Interviewer: The target is a phage tail collar domain-containing protein, with this sequence: MEDYIGVIEQWAGHRCPEYFMFCEGQTLSIKNHEALFSIIGTLYGGDGRENFKLPDLRPSNHDWGNGPRYMICINGLYPDFF

The starting nanobody, numbered sequentially, is: QVQLQESGGGLVQAGGSLRLSCAASGSISNILIMGWYRQAPGKQRELVAAILTFGLTKYANSVKGRFTISRDNAANTVYLQMNSLKPEDTAVYYCNVRAQLGGEPPEYYWGQGTQVTVSS

This is the structural model for those sequences.
């Protein structure tokens, strides 16, 4: 089963699945993530020239440290919004 | 505001070539996608080709191997080299960009279109 690039899902495991990253505000290179950048741009930060940021969807309280985490698809089906 | 200026259309014999250009100007923070659509009379507008910031491309199956999209980021300009043109390529060709203005969410902007006519 393939997911669309940019989809956000919850994941119960500690290790992030292949082709996903946890949504923790990471800075990504545009050159290595062109498809994702074309979808979200700099909505969550970054300079828009060399880098951009993922959403940061970590819970604000400490009690969520062992709960499921949000992850974003970084490689998969490209949504055809043309 | 974003302005798209298309050029390069015209009348050409089958088997010939044309090169379309589209320059984007205005208060643009980022241009995420640049591309070309076309619309023939009585048909829906369809994607021809698109190109991302560092050169990742997508082509319609009907133009693969004949058309080449390229992009000059310093000039905010996209090009479509159209070779081996066929009468079926006759259409109005529209420039399309997905761009961010300041901190705004990305939006799509369209050119006015340029006519390409391929005669037998």
């Amino acid at each position: 089963m393939e997911d669309y690039i940019g989809v956000i899902e919850q994941w119960a495991g500690h290790r992030c699945p292949e082709y996903f990253m946890f949504c923790e505000g990471q800075t990504l290179s545009i050159k290595n993530h062109e498809a994702l950048f074309s979808i979200i741009g700099t909505l969550y930060g970054g300079d828009g020239r060399e880098n951009f940021k993922l959403p940061d969807l970590r819970p604000s309280n400490h009690d969520w440290g062992n709960g499921p985490r949000y992850m974003i698809c970084i490689n998969g089906l490209y949504p055809d919004f043309f | 505001q974003v302005q798209l200026q298309e050029s390069g259309g015209g009348l050409v014999q089958a088997g010939g070539s044309l090169r379309l250009s589209c320059a984007a100007s205005g208060s643009i923070s980022n241009i995420l996608i640049m591309g070309w659509y076309r619309q023939a009379p009585g048909k829906q507008r369809e994607l021809v080709a698109a190109i991302l910031t560092f050169g990742l491309t997508k082509y319609a199956n009907s133009v693969k191997g004949r058309f080449t999209i390229s992009r000059d980021n310093a000039a905010n300009t996209v090009y479509l080299q159209m070779n081996s043109l066929k009468p079926e390529d006759t259409a109005v060709y529209y420039c399309n960009v997905r761009a961010q203005l300041g901190g705004e969410p990305p939006e799509y902007y369209w050119g006015q279109g340029t006519q390409v006519t391929v005669s037998s």

Designer: Nothing here is measured in a lab; structures and effects alike are computed predictions.

Interviewer: What does A50G+L52R+F54S do in the nanobody's CDR2?

Designer: Predicted affinity falls sharply, and no reliable pose emerges. In the parent, Leu52 rests on the target's Glu34 and Ser38, and Phe54 covers its Ile30, Lys31 and Glu34, while Ala50 only grazes its Phe82. Swapping two hydrophobic side chains for a charged one and a small polar one probably spoils that packing.

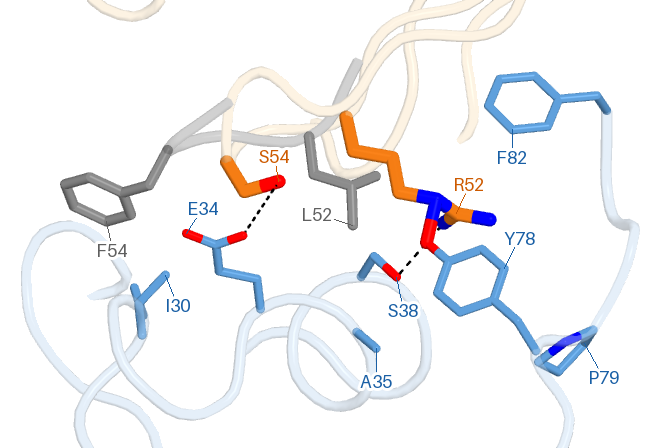
L52R and F54S near the target's Ile30, Glu34 and Ser38, with old side chains gray, new ones orange and target residues blue. Throughout, dashed lines are the polar contacts of just the one model drawn; the text follows the consensus of the predictions, so the two can differ.

Interviewer: And F54V+Y108D?

Designer: It is far less likely to bind, by the model. Valine is hydrophobic but has less reach than Phe54. In CDR3, Tyr108 lies against the target's Phe81 and hydrogen-bonds to its backbone, and aspartate offers a charge in place of that ring. With no dependable pose, either change could be responsible.

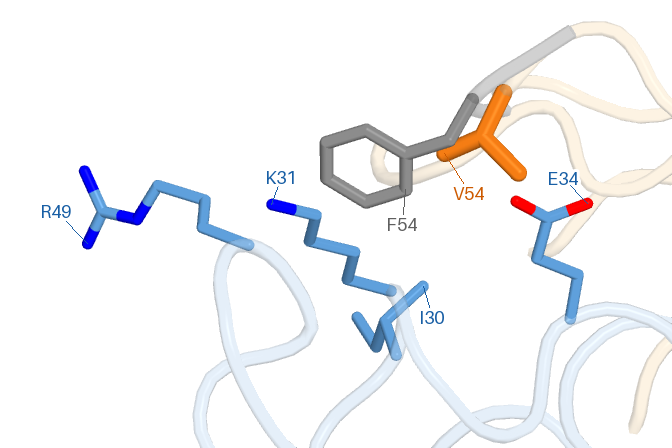
F54V beside the target's Ile30, Lys31 and Glu34.

Interviewer: What about P105V+P106Y+Y108D, all in CDR3?

Designer: This is predicted to be very damaging. Both prolines sit against the target's Leu43, and their rings restrain the backbone, so replacing them may loosen the loop. Y108D again removes a ring from beside the target's Phe81. The new contacts are uncertain.

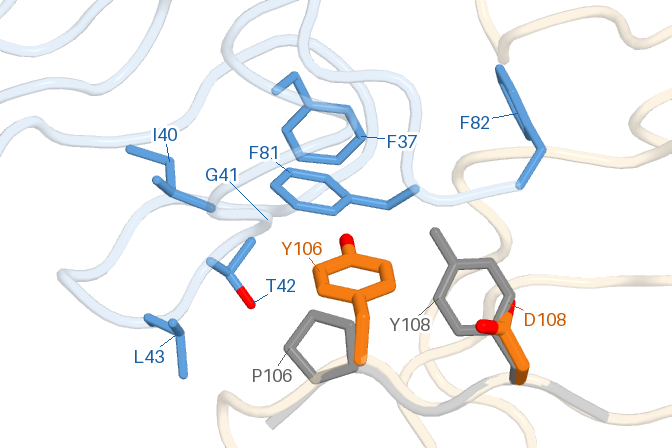
P106Y and Y108D laid onto the parent's pose, near the target's Leu43 and Phe81.

Interviewer: How does N30L+I33L+R98L fare?

Designer: Predicted affinity drops steeply, leaving no clear pose. In CDR1, Asn30 touches the target's Gly48, and Ile33 its Ser38 and Phe82. In CDR3, Arg98 hydrogen-bonds to the backbone of the target's Ser38 and Ile39. A leucine side chain cannot do that, which makes R98L a plausible suspect.

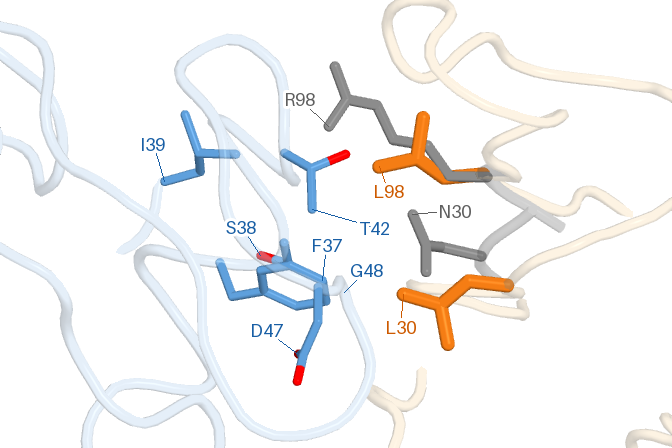
N30L and R98L with the target's Ser38, Ile39 and Gly48.

Interviewer: What happens with L52F+T53D?

Designer: It is predicted to bind much more weakly, and cannot be placed with confidence. Phenylalanine needs more room than Leu52. Thr53 only brushes the target's Glu34 and Phe37, but an aspartate there could be repelled by the glutamate. This candidate cannot separate the two effects.

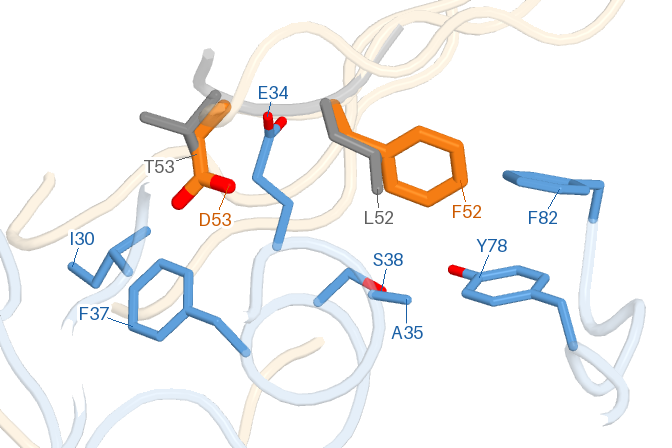
L52F and T53D laid onto the parent's pose, near the target's Glu34, Phe37 and Ser38.

Interviewer: And E107Q+Y108H in CDR3?

Designer: The predicted effect is positive, so this becomes the parent. His108 keeps the hydrogen bond to the backbone of the target's Phe81, though it loses tyrosine's packing there. The nanobody's Arg98 now leans on that Phe81 and its Lys58 on the target's Phe82, while its Asn30 leaves the target's Gly48. Position 107 has no lasting contact before or after, but removing its negative charge might suit this acidic target.

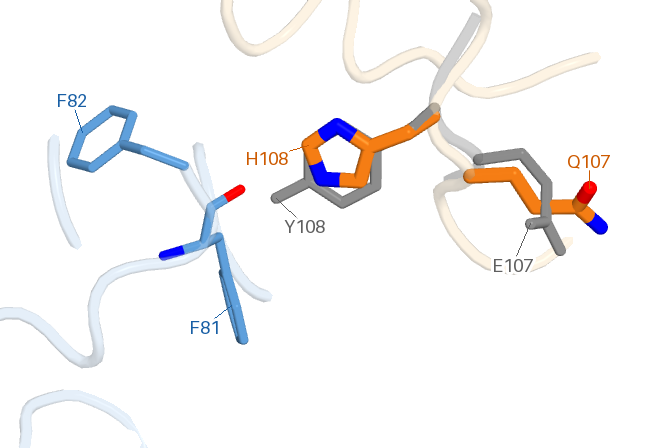
Y108H and E107Q with the target's Phe81 and Phe82.

Interviewer: What does L56N+H108L do to that parent?

Designer: Predicted affinity falls. Leu56 in CDR2 makes a backbone hydrogen bond to the target's Glu34, whereas Asn56 hardly reaches it. Leu108 gives up histidine's bond and only skims the target's Phe81, and the nanobody's Leu52 slips off the target's Ser38. Losing two hydrogen bonds may explain the decline.

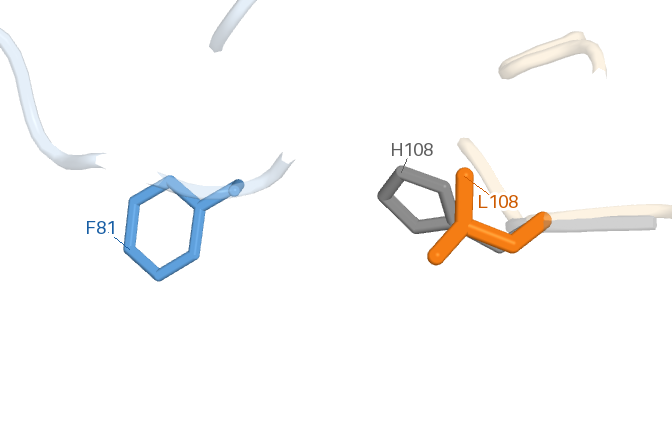
H108L beside the target's Phe81.

Interviewer: How about I33L+F54K?

Designer: By the model, binding is much less likely, with no trustworthy pose. I33L rearranges a hydrophobic side chain beside the target's Ser38 and Phe82. F54K is more drastic: lysine might pair with the target's Glu34, but it lacks a flat face to cover Ile30 and brings positive charge near the target's Lys31.

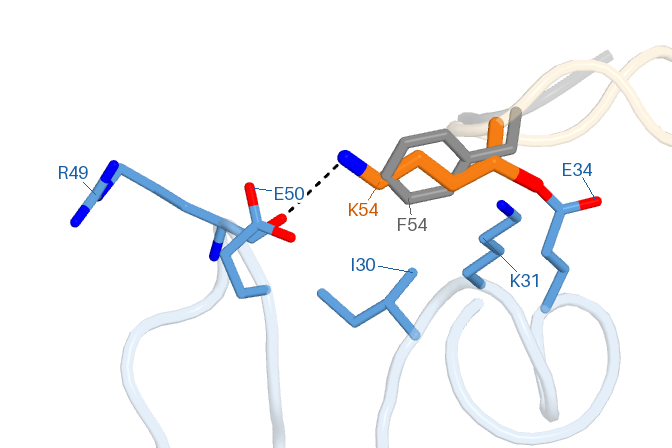
F54K near the target's Ile30, Lys31 and Glu34.

Interviewer: What comes of G55V+R98K?

Designer: It is predicted to bind more tightly, and both changes carry forward. Val55 in CDR2 preserves glycine's backbone hydrogen bond to the target's Glu34. Lys98 still bonds to the backbone of the target's Ser38, but trades arginine's contacts with Ile39 and Phe81 for a salt bridge to Asp80, which may help. The nanobody's Leu52 gains the target's Ala35 and its Lys58 gains Phe81, while its Ile33, Leu47 and Ala50 leave Phe82. Neither change can take sole credit.

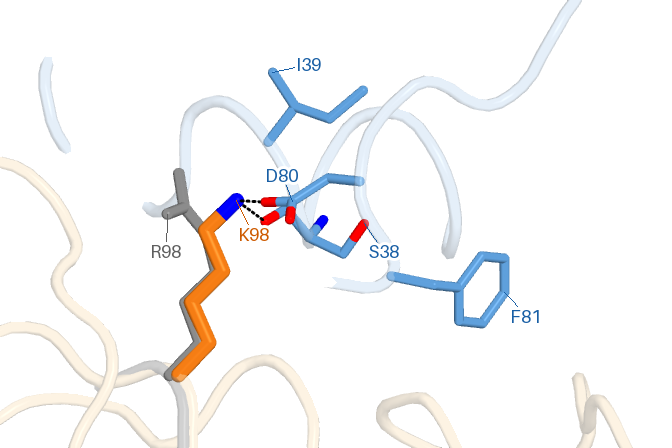
R98K with the target's Ser38, Ile39, Asp80 and Phe81.

Interviewer: And F54V+L56Q+P105D?

Designer: The predicted effect is strongly negative, and the pose is unresolved. Phe54 loses its ring, Leu56 turns polar where it now packs against the target's Glu34, and a charge replaces Pro105 beside the target's Leu43. Each could weaken a nonpolar contact.

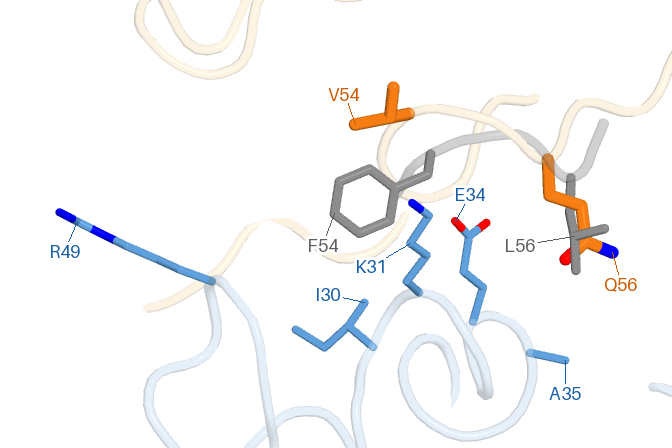
F54V and L56Q near the target's Ile30, Lys31, Glu34 and Ala35.

Interviewer: What about L52N+F54E?

Designer: Predicted affinity plunges, with no convincing pose. Leu52 and Phe54 together cover the target's helical surface from Ile30 to Ser38. Polar replacements would bury it poorly, and Glu54 might be repelled by the target's Glu34 despite having its Lys31 nearby.

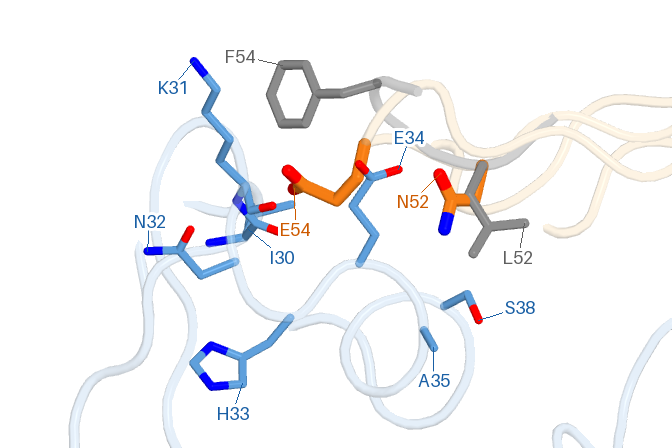
F54E and L52N laid onto the parent's pose, near the target's Lys31, Glu34 and Ser38.

Interviewer: How does L52D+E104L do?

Designer: It is predicted to be highly damaging and has no settled pose. Glu104 in CDR3 makes only glancing contact with the target's Leu43, so I suspect L52D more. It would put a carboxylate against the target's Glu34, Ala35 and Ser38, next to a like charge and probably partly shut off from water.

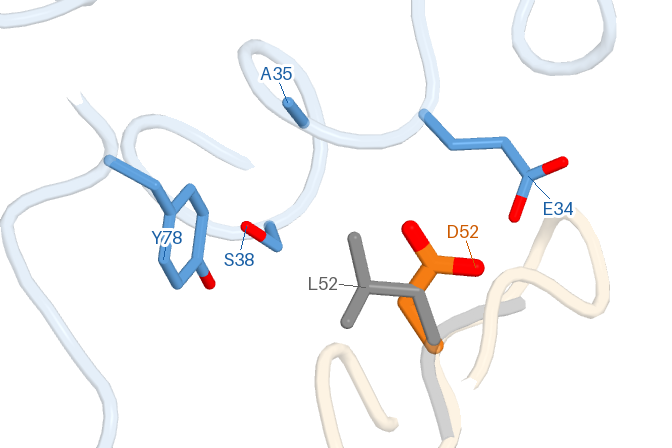
L52D laid onto the parent's pose, beside the target's Glu34, Ala35 and Ser38.

Interviewer: And L32I+F54P+L56W?

Designer: This is far less likely to bind, by the model, which finds no firm pose. Leu32 in CDR1 fits against the target's Phe37, Ser38 and Gly41, and isoleucine branches differently. Proline at 54 removes both the aromatic ring and the backbone NH, possibly breaking the bond to the target's Glu34. Tryptophan at 56 may add too much bulk.

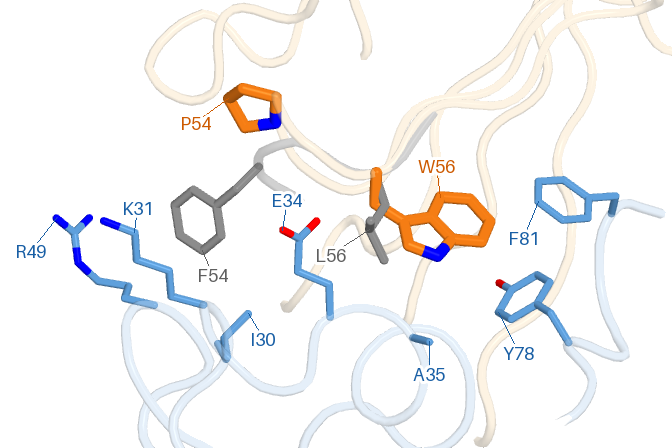
L56W and F54P laid onto the parent's pose, near the target's Ile30, Lys31 and Glu34.

Interviewer: What does N30A+I33L+L52F give?

Designer: Predicted affinity rises, making this the new parent. Phe52 keeps leucine's contacts with the target's Glu34, Ala35 and Ser38 and also reaches its Tyr78. Position 33 shifts from the target's Ser38 to its Phe81. Ala30 gives up the packing on the target's Phe37 and the hydrogen bond to Thr42 that Asn30 had acquired. The added contact with aromatic residues may outweigh that loss. I33L and L52F both appeared in candidates that fared poorly, so their companion changes or the different parent evidently matter.

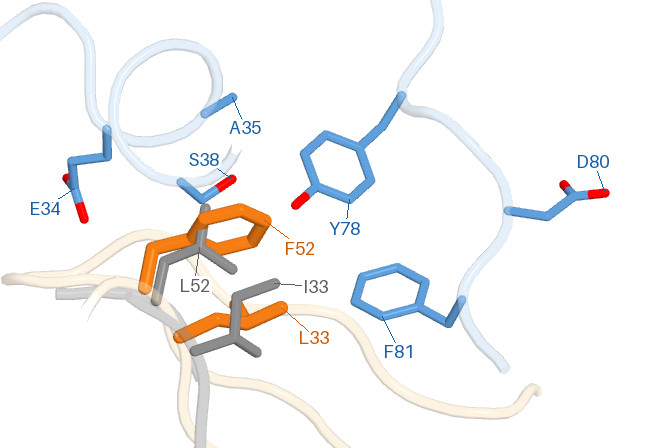
L52F and I33L with the target's Glu34, Ser38, Tyr78 and Phe81.

Interviewer: What about F52N+H108F?

Designer: Much weaker binding is predicted, without a reliable pose. Asparagine is too small and polar to reproduce Phe52's broad packing. His108 by now rests on the target's Phe82, where phenylalanine looks reasonable, but any benefit or harm from it is obscured.

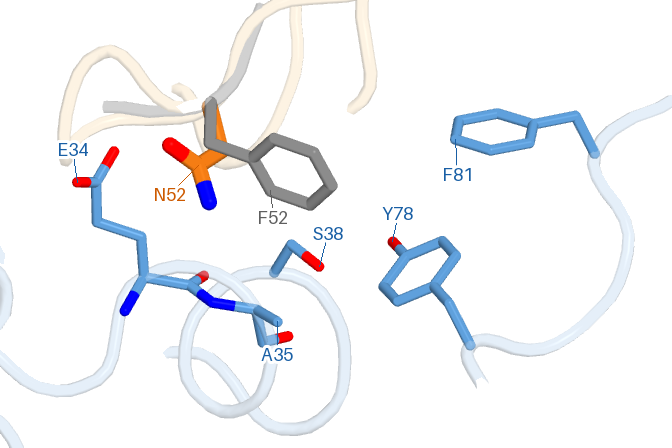
F52N laid onto the parent's pose, near the target's Glu34, Ala35, Ser38 and Tyr78.

Interviewer: And L33I+P105W+P106V?

Designer: The predicted effect is negative. Trp105 still meets the target's Leu43, but Val106 loses proline's hold on it. Ile33 returns to the target's Ser38 and Phe82. The nanobody's Leu47, Ala50 and Lys58 leave the target's Phe81, while its Leu47, Ala50 and Phe52 pick up Phe82. Either that rearrangement or a looser CDR3 could account for the fall.

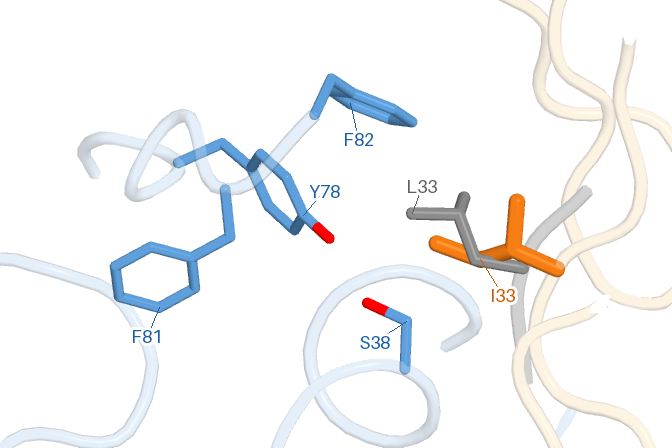
L33I with the target's Ser38, Phe81 and Phe82.

Interviewer: How does L32I+T53R+H108F fare?

Designer: Predicted affinity falls a long way, and the pose is uncertain. Thr53 now touches the target's Ile30, where a long, charged arginine may fit badly. L32I could disturb packing on the target's Phe37, and H108F removes a polar ring beside its Phe82. Both occur in other poor candidates, but never alone.

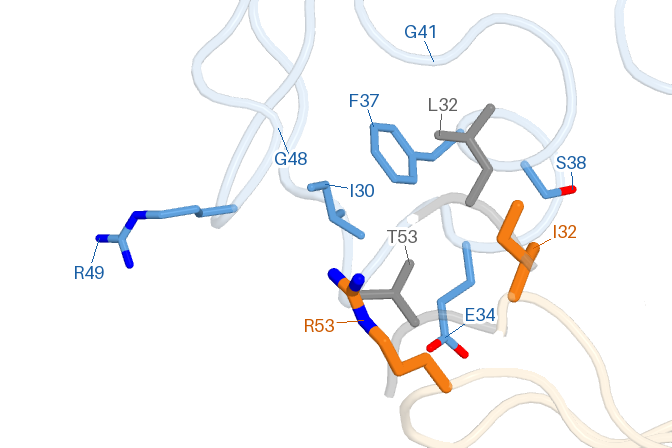
T53R and L32I near the target's Ile30, Glu34, Phe37 and Ser38.

Interviewer: Which design comes out best overall?

Designer: The one carrying N30A+I33L+L52F+G55V+R98K+E107Q+Y108H. It is predicted to bind much more tightly than the start, with moderate confidence in its interface. Its sequence is: QVQLQESGGGLVQAGGSLRLSCAASGSISAILLMGWYRQAPGKQRELVAAIFTFVLTKYANSVKGRFTISRDNAANTVYLQMNSLKPEDTAVYYCNVKAQLGGEPPQHYWGQGTQVTVSS

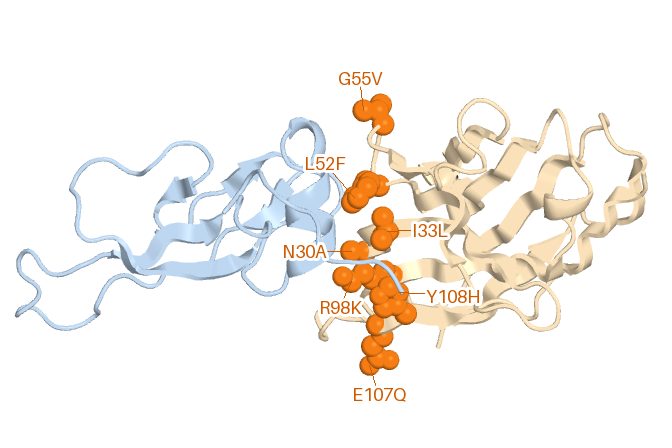
The final complex, with the target pale blue, the nanobody pale orange and side chains that differ from the start as orange spheres.

Interviewer: What does this target want from a binder?

Designer: The predictions favor hydrophobic cover for its helical surface: Phe54 over the target's Ile30, Lys31 and Glu34, Phe52 reaching from Glu34 to Tyr78, and Leu32 against Phe37. The backbone of nanobody residues 54 to 56 should keep its hydrogen bonds to the target's Glu34.

The target's Phe81 is met by the nanobody's Leu33, Leu47, Ala50 and Lys58, and its Phe82 by Tyr37, His108 and Trp110. In CDR3, the predictions favor a donor such as Lys98 for the backbone of the target's Ser38, Gln100 bonding to its Thr42, and prolines at 105 and 106 against its Leu43. Lys98's salt bridge does not persist in the final design.

They disfavor replacing Phe54, polar or charged residues at 52, charge at 53, aspartate at 108 and loss of the prolines. Every candidate combines changes, so these are patterns across candidates, and no single change has been isolated.